# Swap by swap through a nanobody against L-rhamnose mutarotase

The target is a bacterial L-rhamnose mutarotase: MERVCFTLHVKLDRLDEYVEDHKNVWSEVLEALTRSGWHNYSLFLNRKDGCLITYCEVDDFQKAMDAIAQEEASLRWQAKMVDYFVPVAGKKPADAFERFVEVFHLQ

The starting nanobody, numbered sequentially along its chain, is: EVQLVESGGRLVRTGGSLRLSCAASGSTSGIHYVGWFRQAPGKEREVVALISVSGDSAWHADFVKGRFTISRDNAKNTVYLQMNSLKPEDTAVYYCAALTAFGEPQYWGQGTQVTVSS

The predicted pose of the binder on its target:
Amino acid sequence: MERVCFTLHVKLDRLDEYVEDHKNVWSEVLEALTRSGWHNYSLFLNRKDGCLITYCEVDDFQKAMDAIAQEEASLRWQAKMVDYFVPVAGKKPADAFERFVEVFHLQ
Amino acid sequence: EVQLVESGGRLVRTGGSLRLSCAASGSTSGIHYVGWFRQAPGKEREVVALISVSGDSAWHADFVKGRFTISRDNAKNTVYLQMNSLKPEDTAVYYCAALTAFGEPQYWGQGTQVTVSS
Repeated sequence: MERVCFTLHVKLDRLDEYVEDHKNVWSEVLEALTRSGWHNYSLFLNRKDGCLITYCEVDDFQKAMDAIAQEEASLRWQAKMVDYFVPVAGKKPADAFERFVEVFHLQ
Repeated sequence: EVQLVESGGRLVRTGGSLRLSCAASGSTSGIHYVGWFRQAPGKEREVVALISVSGDSAWHADFVKGRFTISRDNAKNTVYLQMNSLKPEDTAVYYCAALTAFGEPQYWGQGTQVTVSS
């Protein structure tokens, strides 16, 4: 089992909409996440800066990402979500997406 | 890291057609979708279409549904946007982007200009 943590950034003028959409995540998306091995999946939002801390537990993160990406419902959900995130024109730095290192865990 | 290069943008007449290409190179680790986005002058960037990297699933925004089609040639590692029945409202810079499974754009191309004249 892996504990996975990283950040996303939500547009400051879209925070309320983002929160509202997550009050009733589509059941077919929830089922797709479950089928794909996602457990204890939580999103924590800092409203001051739009930082979204993403946490989940999976057996193998690469396999879990590959599995959810095959779900048609997930594609439709991500199409709804993509405009919430801060857009960047041009090429991104090599380290645009990085998992945080776990430095402590209490069982 | 992924490098994305868009091409194919040009001036076309209303009702015309155009095909945009997004060639990808480099490591695709962590990338699960490719998308086309557009930004008209004075407007925010908006998603036009998304496709899974396998090419099996595609989504199109309502404002282009029936007119635009996203597709992928896995052998060439290239994503296309076929644009039919073009309208002046489709005038924008079109960008492709590589996204994680969480819908976060990680890499962007530099854009290609599409201009639709009346």

Every structure and outcome here comes from a model's prediction, not from an experiment.

## Step 1: Y33D + E104D

Here's what Y33D + E104D is predicted to do to this binder: it lowers affinity sharply. In the parent sequence, the best design so far, Y33 of CDR1 rests on the target's A69, L75 and Q78 and hydrogen-bonds to its S74, while E104 of CDR3 touches target L8. The variant cannot be placed reliably, so its contacts are unknown. Short, charged aspartates may suit these largely nonpolar surfaces poorly.

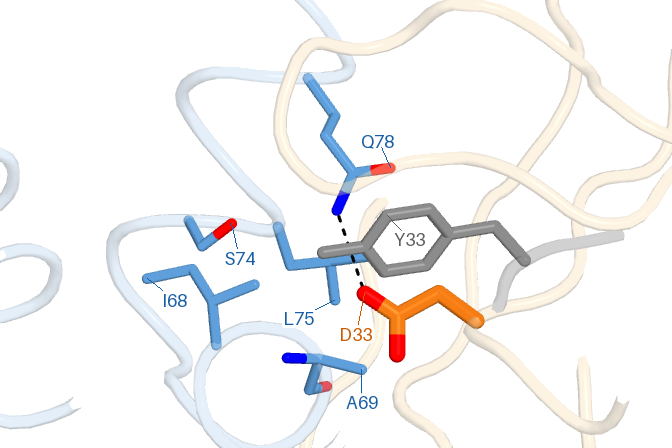
Y33D, with the old side chain gray, the new one orange, and target residues A69, S74, L75 and Q78 blue. In every panel, a dashed line is a polar contact in that particular model; only those that persist from model to model count as bonds in the text.

## Step 2: F102R + Y107N

With F102R + Y107N, affinity for the target will probably fall steeply. The ring of F102, in CDR3, sits among the target's F6, W38 and F61. Arginine instead meets target F6 and M65 and hydrogen-bonds to Y41, but brings a charge into an aromatic pocket. Binder L99 and T100 also lose their packing. Position 107 only grazes the target either way, making F102R the likelier cause.

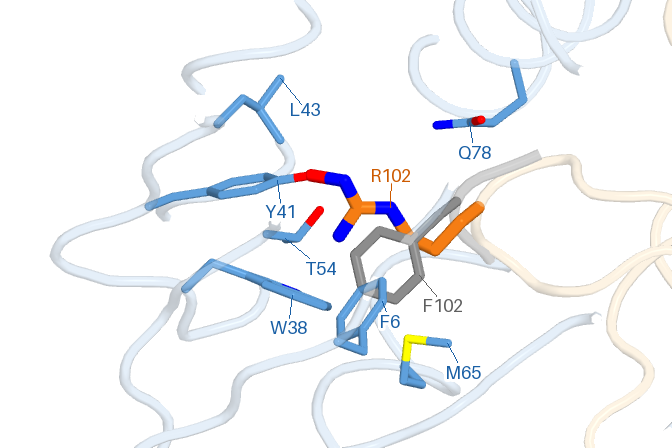
F102R with target F6, W38, Y41 and M65.

## Step 3: F102S

For predicted binding to the target, F102S is detrimental. Serine is small and polar, and it only brushes the target's F6, L8, Q78 and F85. Because this swap comes alone, it is good evidence that the phenyl ring contributes, presumably by filling the pocket.

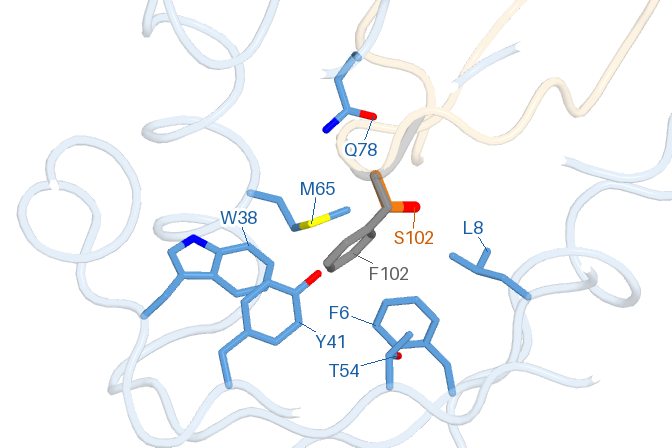
F102S with target F6, L8, W38 and Q78.

## Step 4: S52F + A101L

After S52F + A101L, the binder is expected to hold the target more loosely than the parent sequence does. F52 in CDR2 gains packing on target A69 and Q70, and L101 in CDR3 reaches beyond target M65 to W38 and I68. However, binder H32 loses its hydrogen bond to target D66, Y33 leaves target A69, and F102 trades target F61 for L8. The added bulk may displace well-seated neighbors.

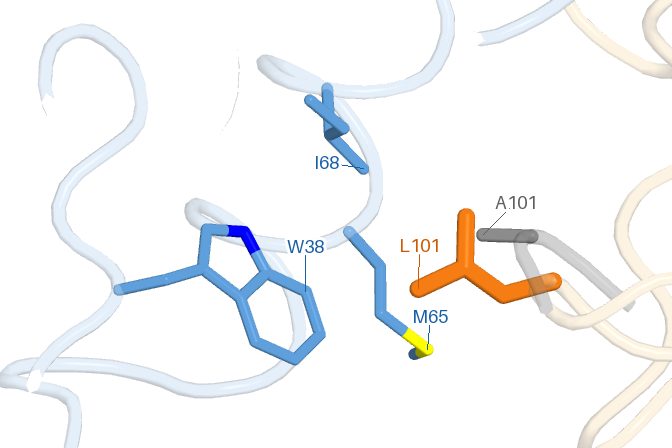
A101L with target W38, M65 and I68.

## Step 5: L50I

Computed affinity after L50I stands about level with that of the parent sequence. At this CDR2 position, both isomers lie against the target's L75 and A79, so moving the branch point appears to matter little. Leucine stays.

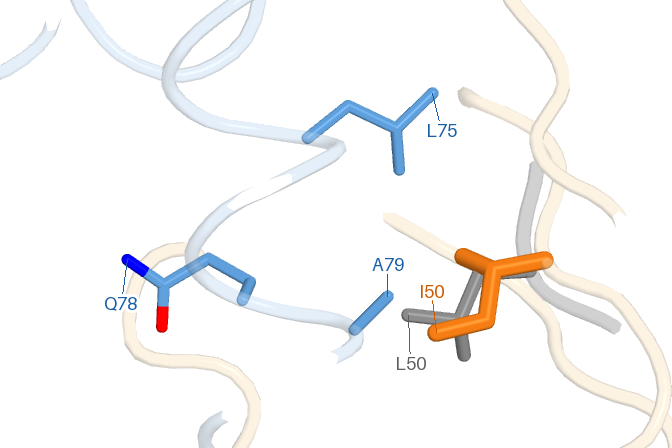
L50I with target L75, Q78 and A79.

## Step 6: Y33F + S57G

After Y33F + S57G, the modelled affinity is lower. F33 keeps the ring's packing but lacks the hydroxyl that bonds to target S74. In CDR2, G57 gives up a faint contact with target E72, and nearby W59 comes off target R76. Either the missing hydroxyl or a more flexible loop could be responsible.

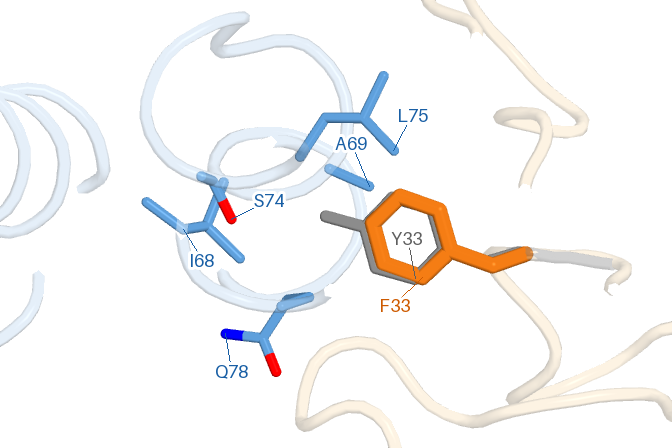
Y33F with target A69, S74, L75 and Q78.

## Step 7: A101V

Here's what A101V does in the prediction: it raises affinity. Alanine reaches only target M65, whereas valine also covers I68 and A69 on the same helix, and its backbone hydrogen-bonds to target Q78. A compact, branched side chain seems to fill spare room without disturbing its neighbors. A101V joins the parent sequence.

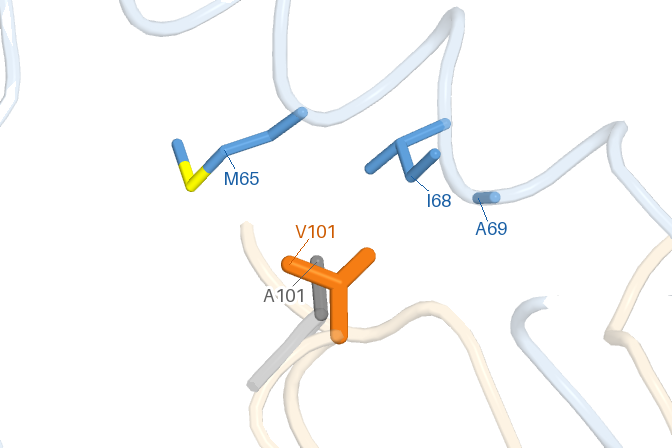
A101V with target M65, I68 and A69.

## Step 8: L50W

With L50W, affinity is expected to decrease greatly. Leucine fits against the target's L75 and A79, while the tryptophan variant has no dependable bound arrangement. The indole may be too large for the space beside this helix, though there are no contacts to confirm it.

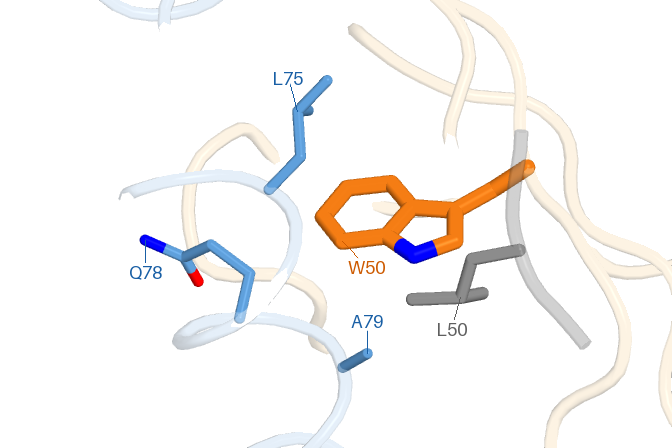
L50W with target L75, Q78 and A79.

## Step 9: L50V + V101H

For binding, L50V + V101H is predicted to be strongly detrimental. Again the binder's placement is uncertain, so we can reason only from the parent sequence. V50 may fall short of target L75 and A79, and H101 may be too large and polar for the patch formed by target M65, I68 and A69.

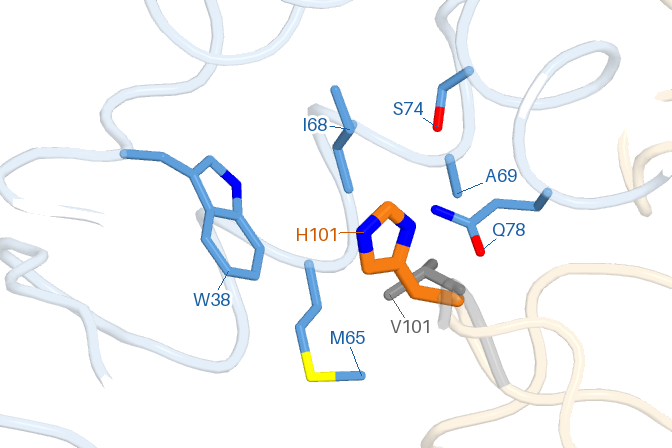
V101H with target M65, I68, A69 and Q78.

## Step 10: E104V + Q106L

After E104V + Q106L, the modelled binder grips the target more tightly than the parent sequence does. In CDR3, position 104 shifts from target L8 to F85, and L106 settles on target P93, which glutamine only skimmed. Better nonpolar matching plausibly outweighs the losses: Y33's hydrogen bond to target S74, V47's contact with target V82 and V101's with target I68. Both swaps are carried forward, their separate shares unknown.

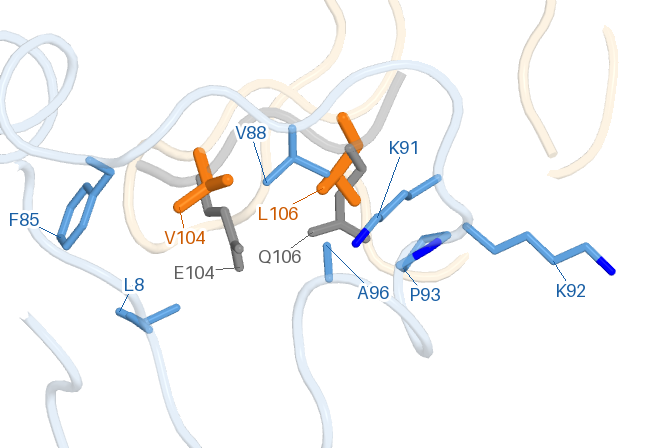
E104V + Q106L with target L8, F85, P93 and A96.

## Step 11: D56H + G103Y

Predicted affinity after D56H + G103Y stands below that of the parent sequence. Position 56 in CDR2 makes no lasting contact either way. In CDR3, Y103 lies against the target's W77, Q78, M81 and F85, with hydrogen bonds to W77 and Q78. Although binder Y33 leaves target A69, the contacts mostly grow and do not explain the result. The loop may need glycine's backbone freedom.

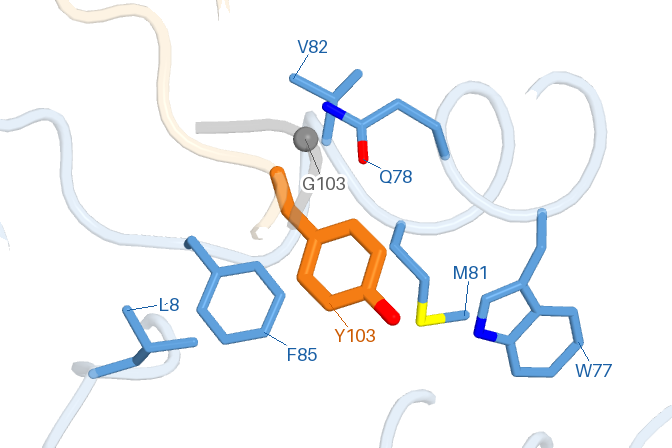
G103Y with target W77, Q78, M81 and F85.

## Step 12: S54Y + V104K

After S54Y + V104K, the computed affinity is lower. Y54 gives CDR2 new contacts with target D66, A69 and Q70, including a hydrogen bond to D66. K104 stays on target F85, but binder L106 loses target P93. A charge on this nonpolar patch may cost more than the tyrosine gains, though neither swap is tested alone.

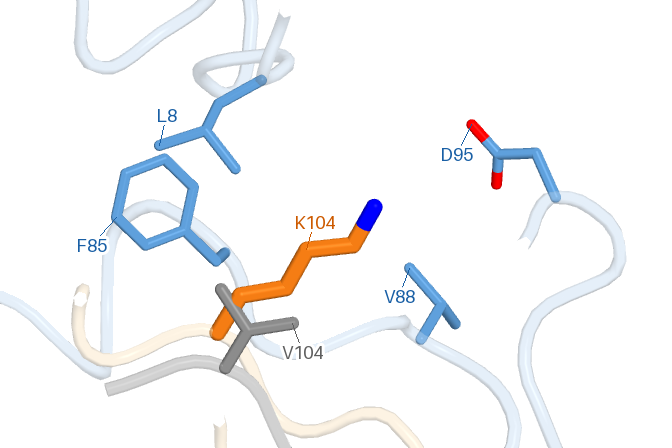
V104K with target L8, F85, V88 and D95.

## Step 13: D56F

Here's what D56F is expected to do: it leaves affinity about unchanged. Neither aspartate nor phenylalanine engages the target steadily, which probably explains why so large a chemical change matters so little. The parent sequence keeps D56.

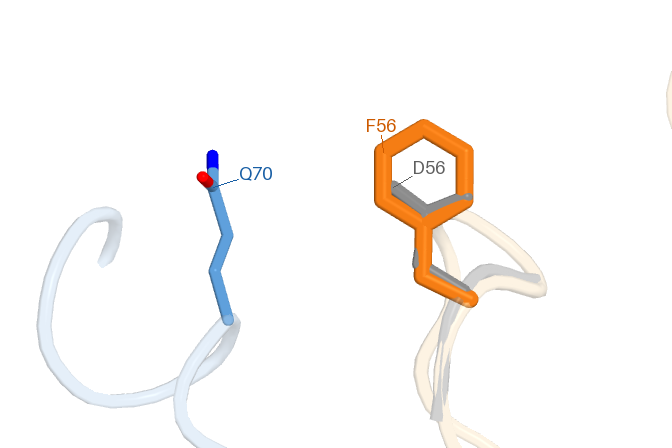
D56F with target Q70.

## Step 14: Y33L + F102A

With Y33L + F102A, affinity is predicted to drop a long way. L33 retains target L75 and Q78 but loses A69. F102 has been nestled against the target's F6, L8, W38 and F97, and alanine makes only glancing contacts in its place. An emptied pocket fits the F102S result, and losing the ring at 33 may add to the damage.

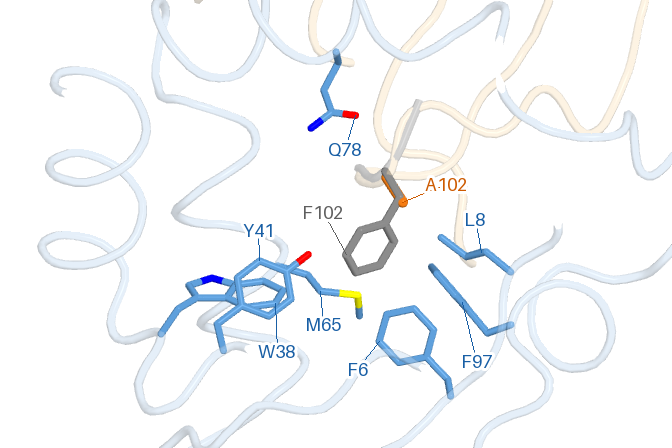
F102A with target F6, L8, W38 and F97.

## Step 15: Y33W + Y107F

For modelled binding, Y33W + Y107F is detrimental. W33 hydrogen-bonds to the backbone of target A69 and leans on S74, L75 and Q78, while F107 sits on target P93 as tyrosine did. Despite some gains elsewhere, binder H32 loses target M65 and V104 loses target F85. The larger ring may shift how the binder sits.

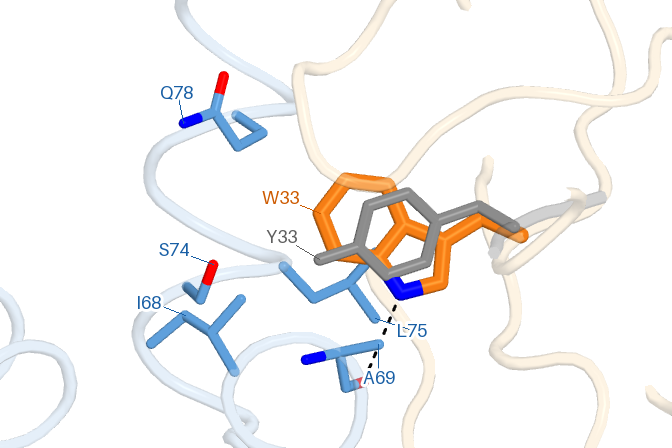
Y33W with target A69, S74, L75 and Q78.

## Step 16: S54R + F102G

After S54R + F102G, the binder is predicted to hold on more loosely than the parent sequence does. R54 hardly reaches target Q70. G102 makes a backbone hydrogen bond to target Q78 but has no side chain for the aromatic pocket, which is the likeliest cost. Binder E44 also comes near target D13, bringing like charges together.

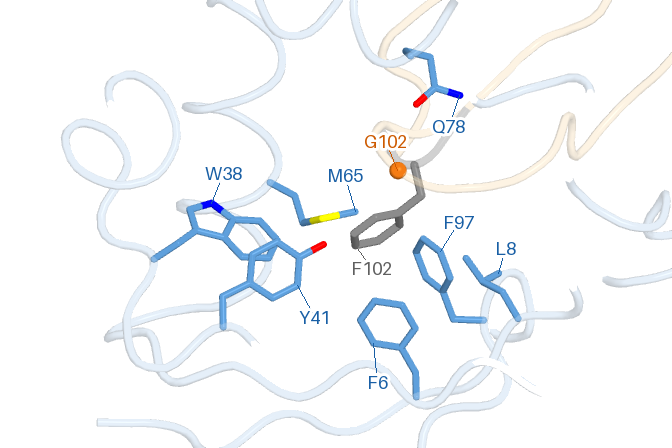
F102G with target F6, W38, Q78 and F97.

## Step 17: S57D

Expected affinity after S57D stands roughly level with that of the parent sequence. Serine by now rests on target E72, and aspartate adds a hydrogen bond to that residue's backbone. Repulsion between the acidic side chains may cancel the gain. The swap is not kept.

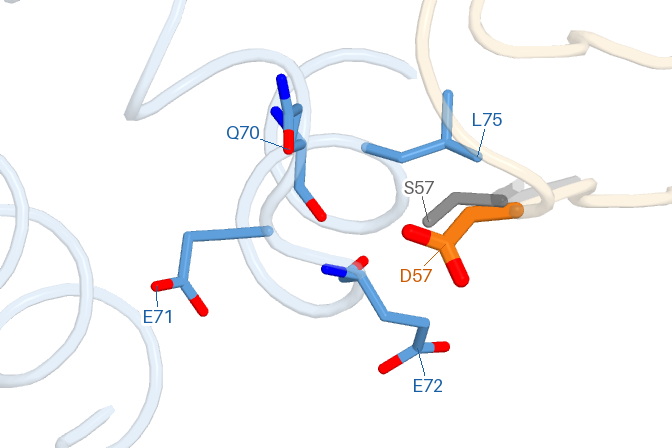
S57D with target Q70, E71, E72 and L75.

## Step 18: S57L + P105V

After S57L + P105V, the predicted affinity is higher. L57 spreads across target Q70, E71 and E72, polar residues whose methylene groups can still support nonpolar packing. V105 in CDR3, like proline before it, touches the target only lightly, but may let the loop resettle. Binder V47, T100 and V101 regain target V82, F97 and I68, respectively. Either swap could drive the gain, and both are kept.

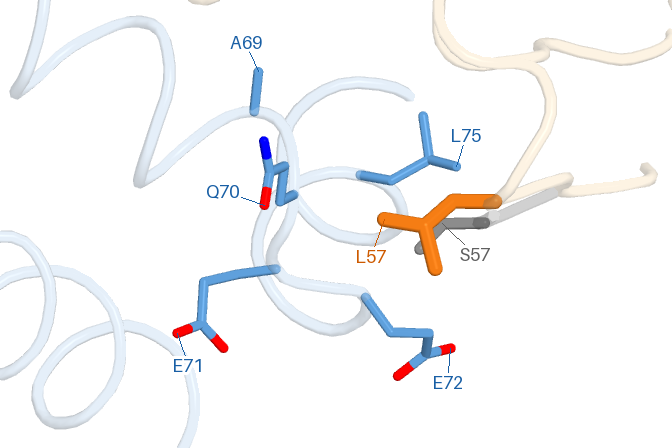
S57L with target Q70, E71 and E72.

## The final design

The best design carries S57L + A101V + E104V + P105V + Q106L. Its interface is modelled with confidence, and it is predicted to bind far better than the starting nanobody.

Its sequence is: EVQLVESGGRLVRTGGSLRLSCAASGSTSGIHYVGWFRQAPGKEREVVALISVSGDLAWHADFVKGRFTISRDNAKNTVYLQMNSLKPEDTAVYYCAALTVFGVVLYWGQGTQVTVSS

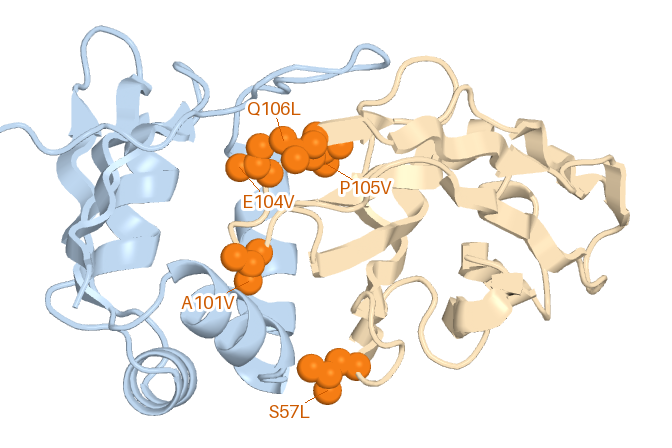
The final complex, with the target pale blue, the binder pale orange and the side chains changed from the start as orange spheres.

## What this target wants from a binder

The predictions favor phenylalanine at binder position 102, in the pocket lined by the target's F6, W38, F61, M65 and F97. Every variant with a small or charged residue there fares worse. They also favor valine at 101, against target M65, I68 and A69, and tyrosine at 33, against target A69, L75 and Q78, although Y33 is only ever replaced alongside another swap.

Position 50 suits leucine or isoleucine against target L75 and A79, and tryptophan is best avoided there. Paired swaps suggest keeping glycine at 103, a small nonpolar residue at 104 for target L8 and F85, and leucine at 57 along target Q70 to E72. Position 56 appears tolerant.

Other binder residues support the interface but go untested: H32 bonds to target D66, W59 lies on target L75, R76 and A79, and framework F37 and V47 cover target V82.

Overall, the predictions favor modest nonpolar additions around the existing aromatic residues. Designs that add large rings at 52, 54 or 103 gain contacts yet lose predicted affinity, so extra contact alone is a poor guide.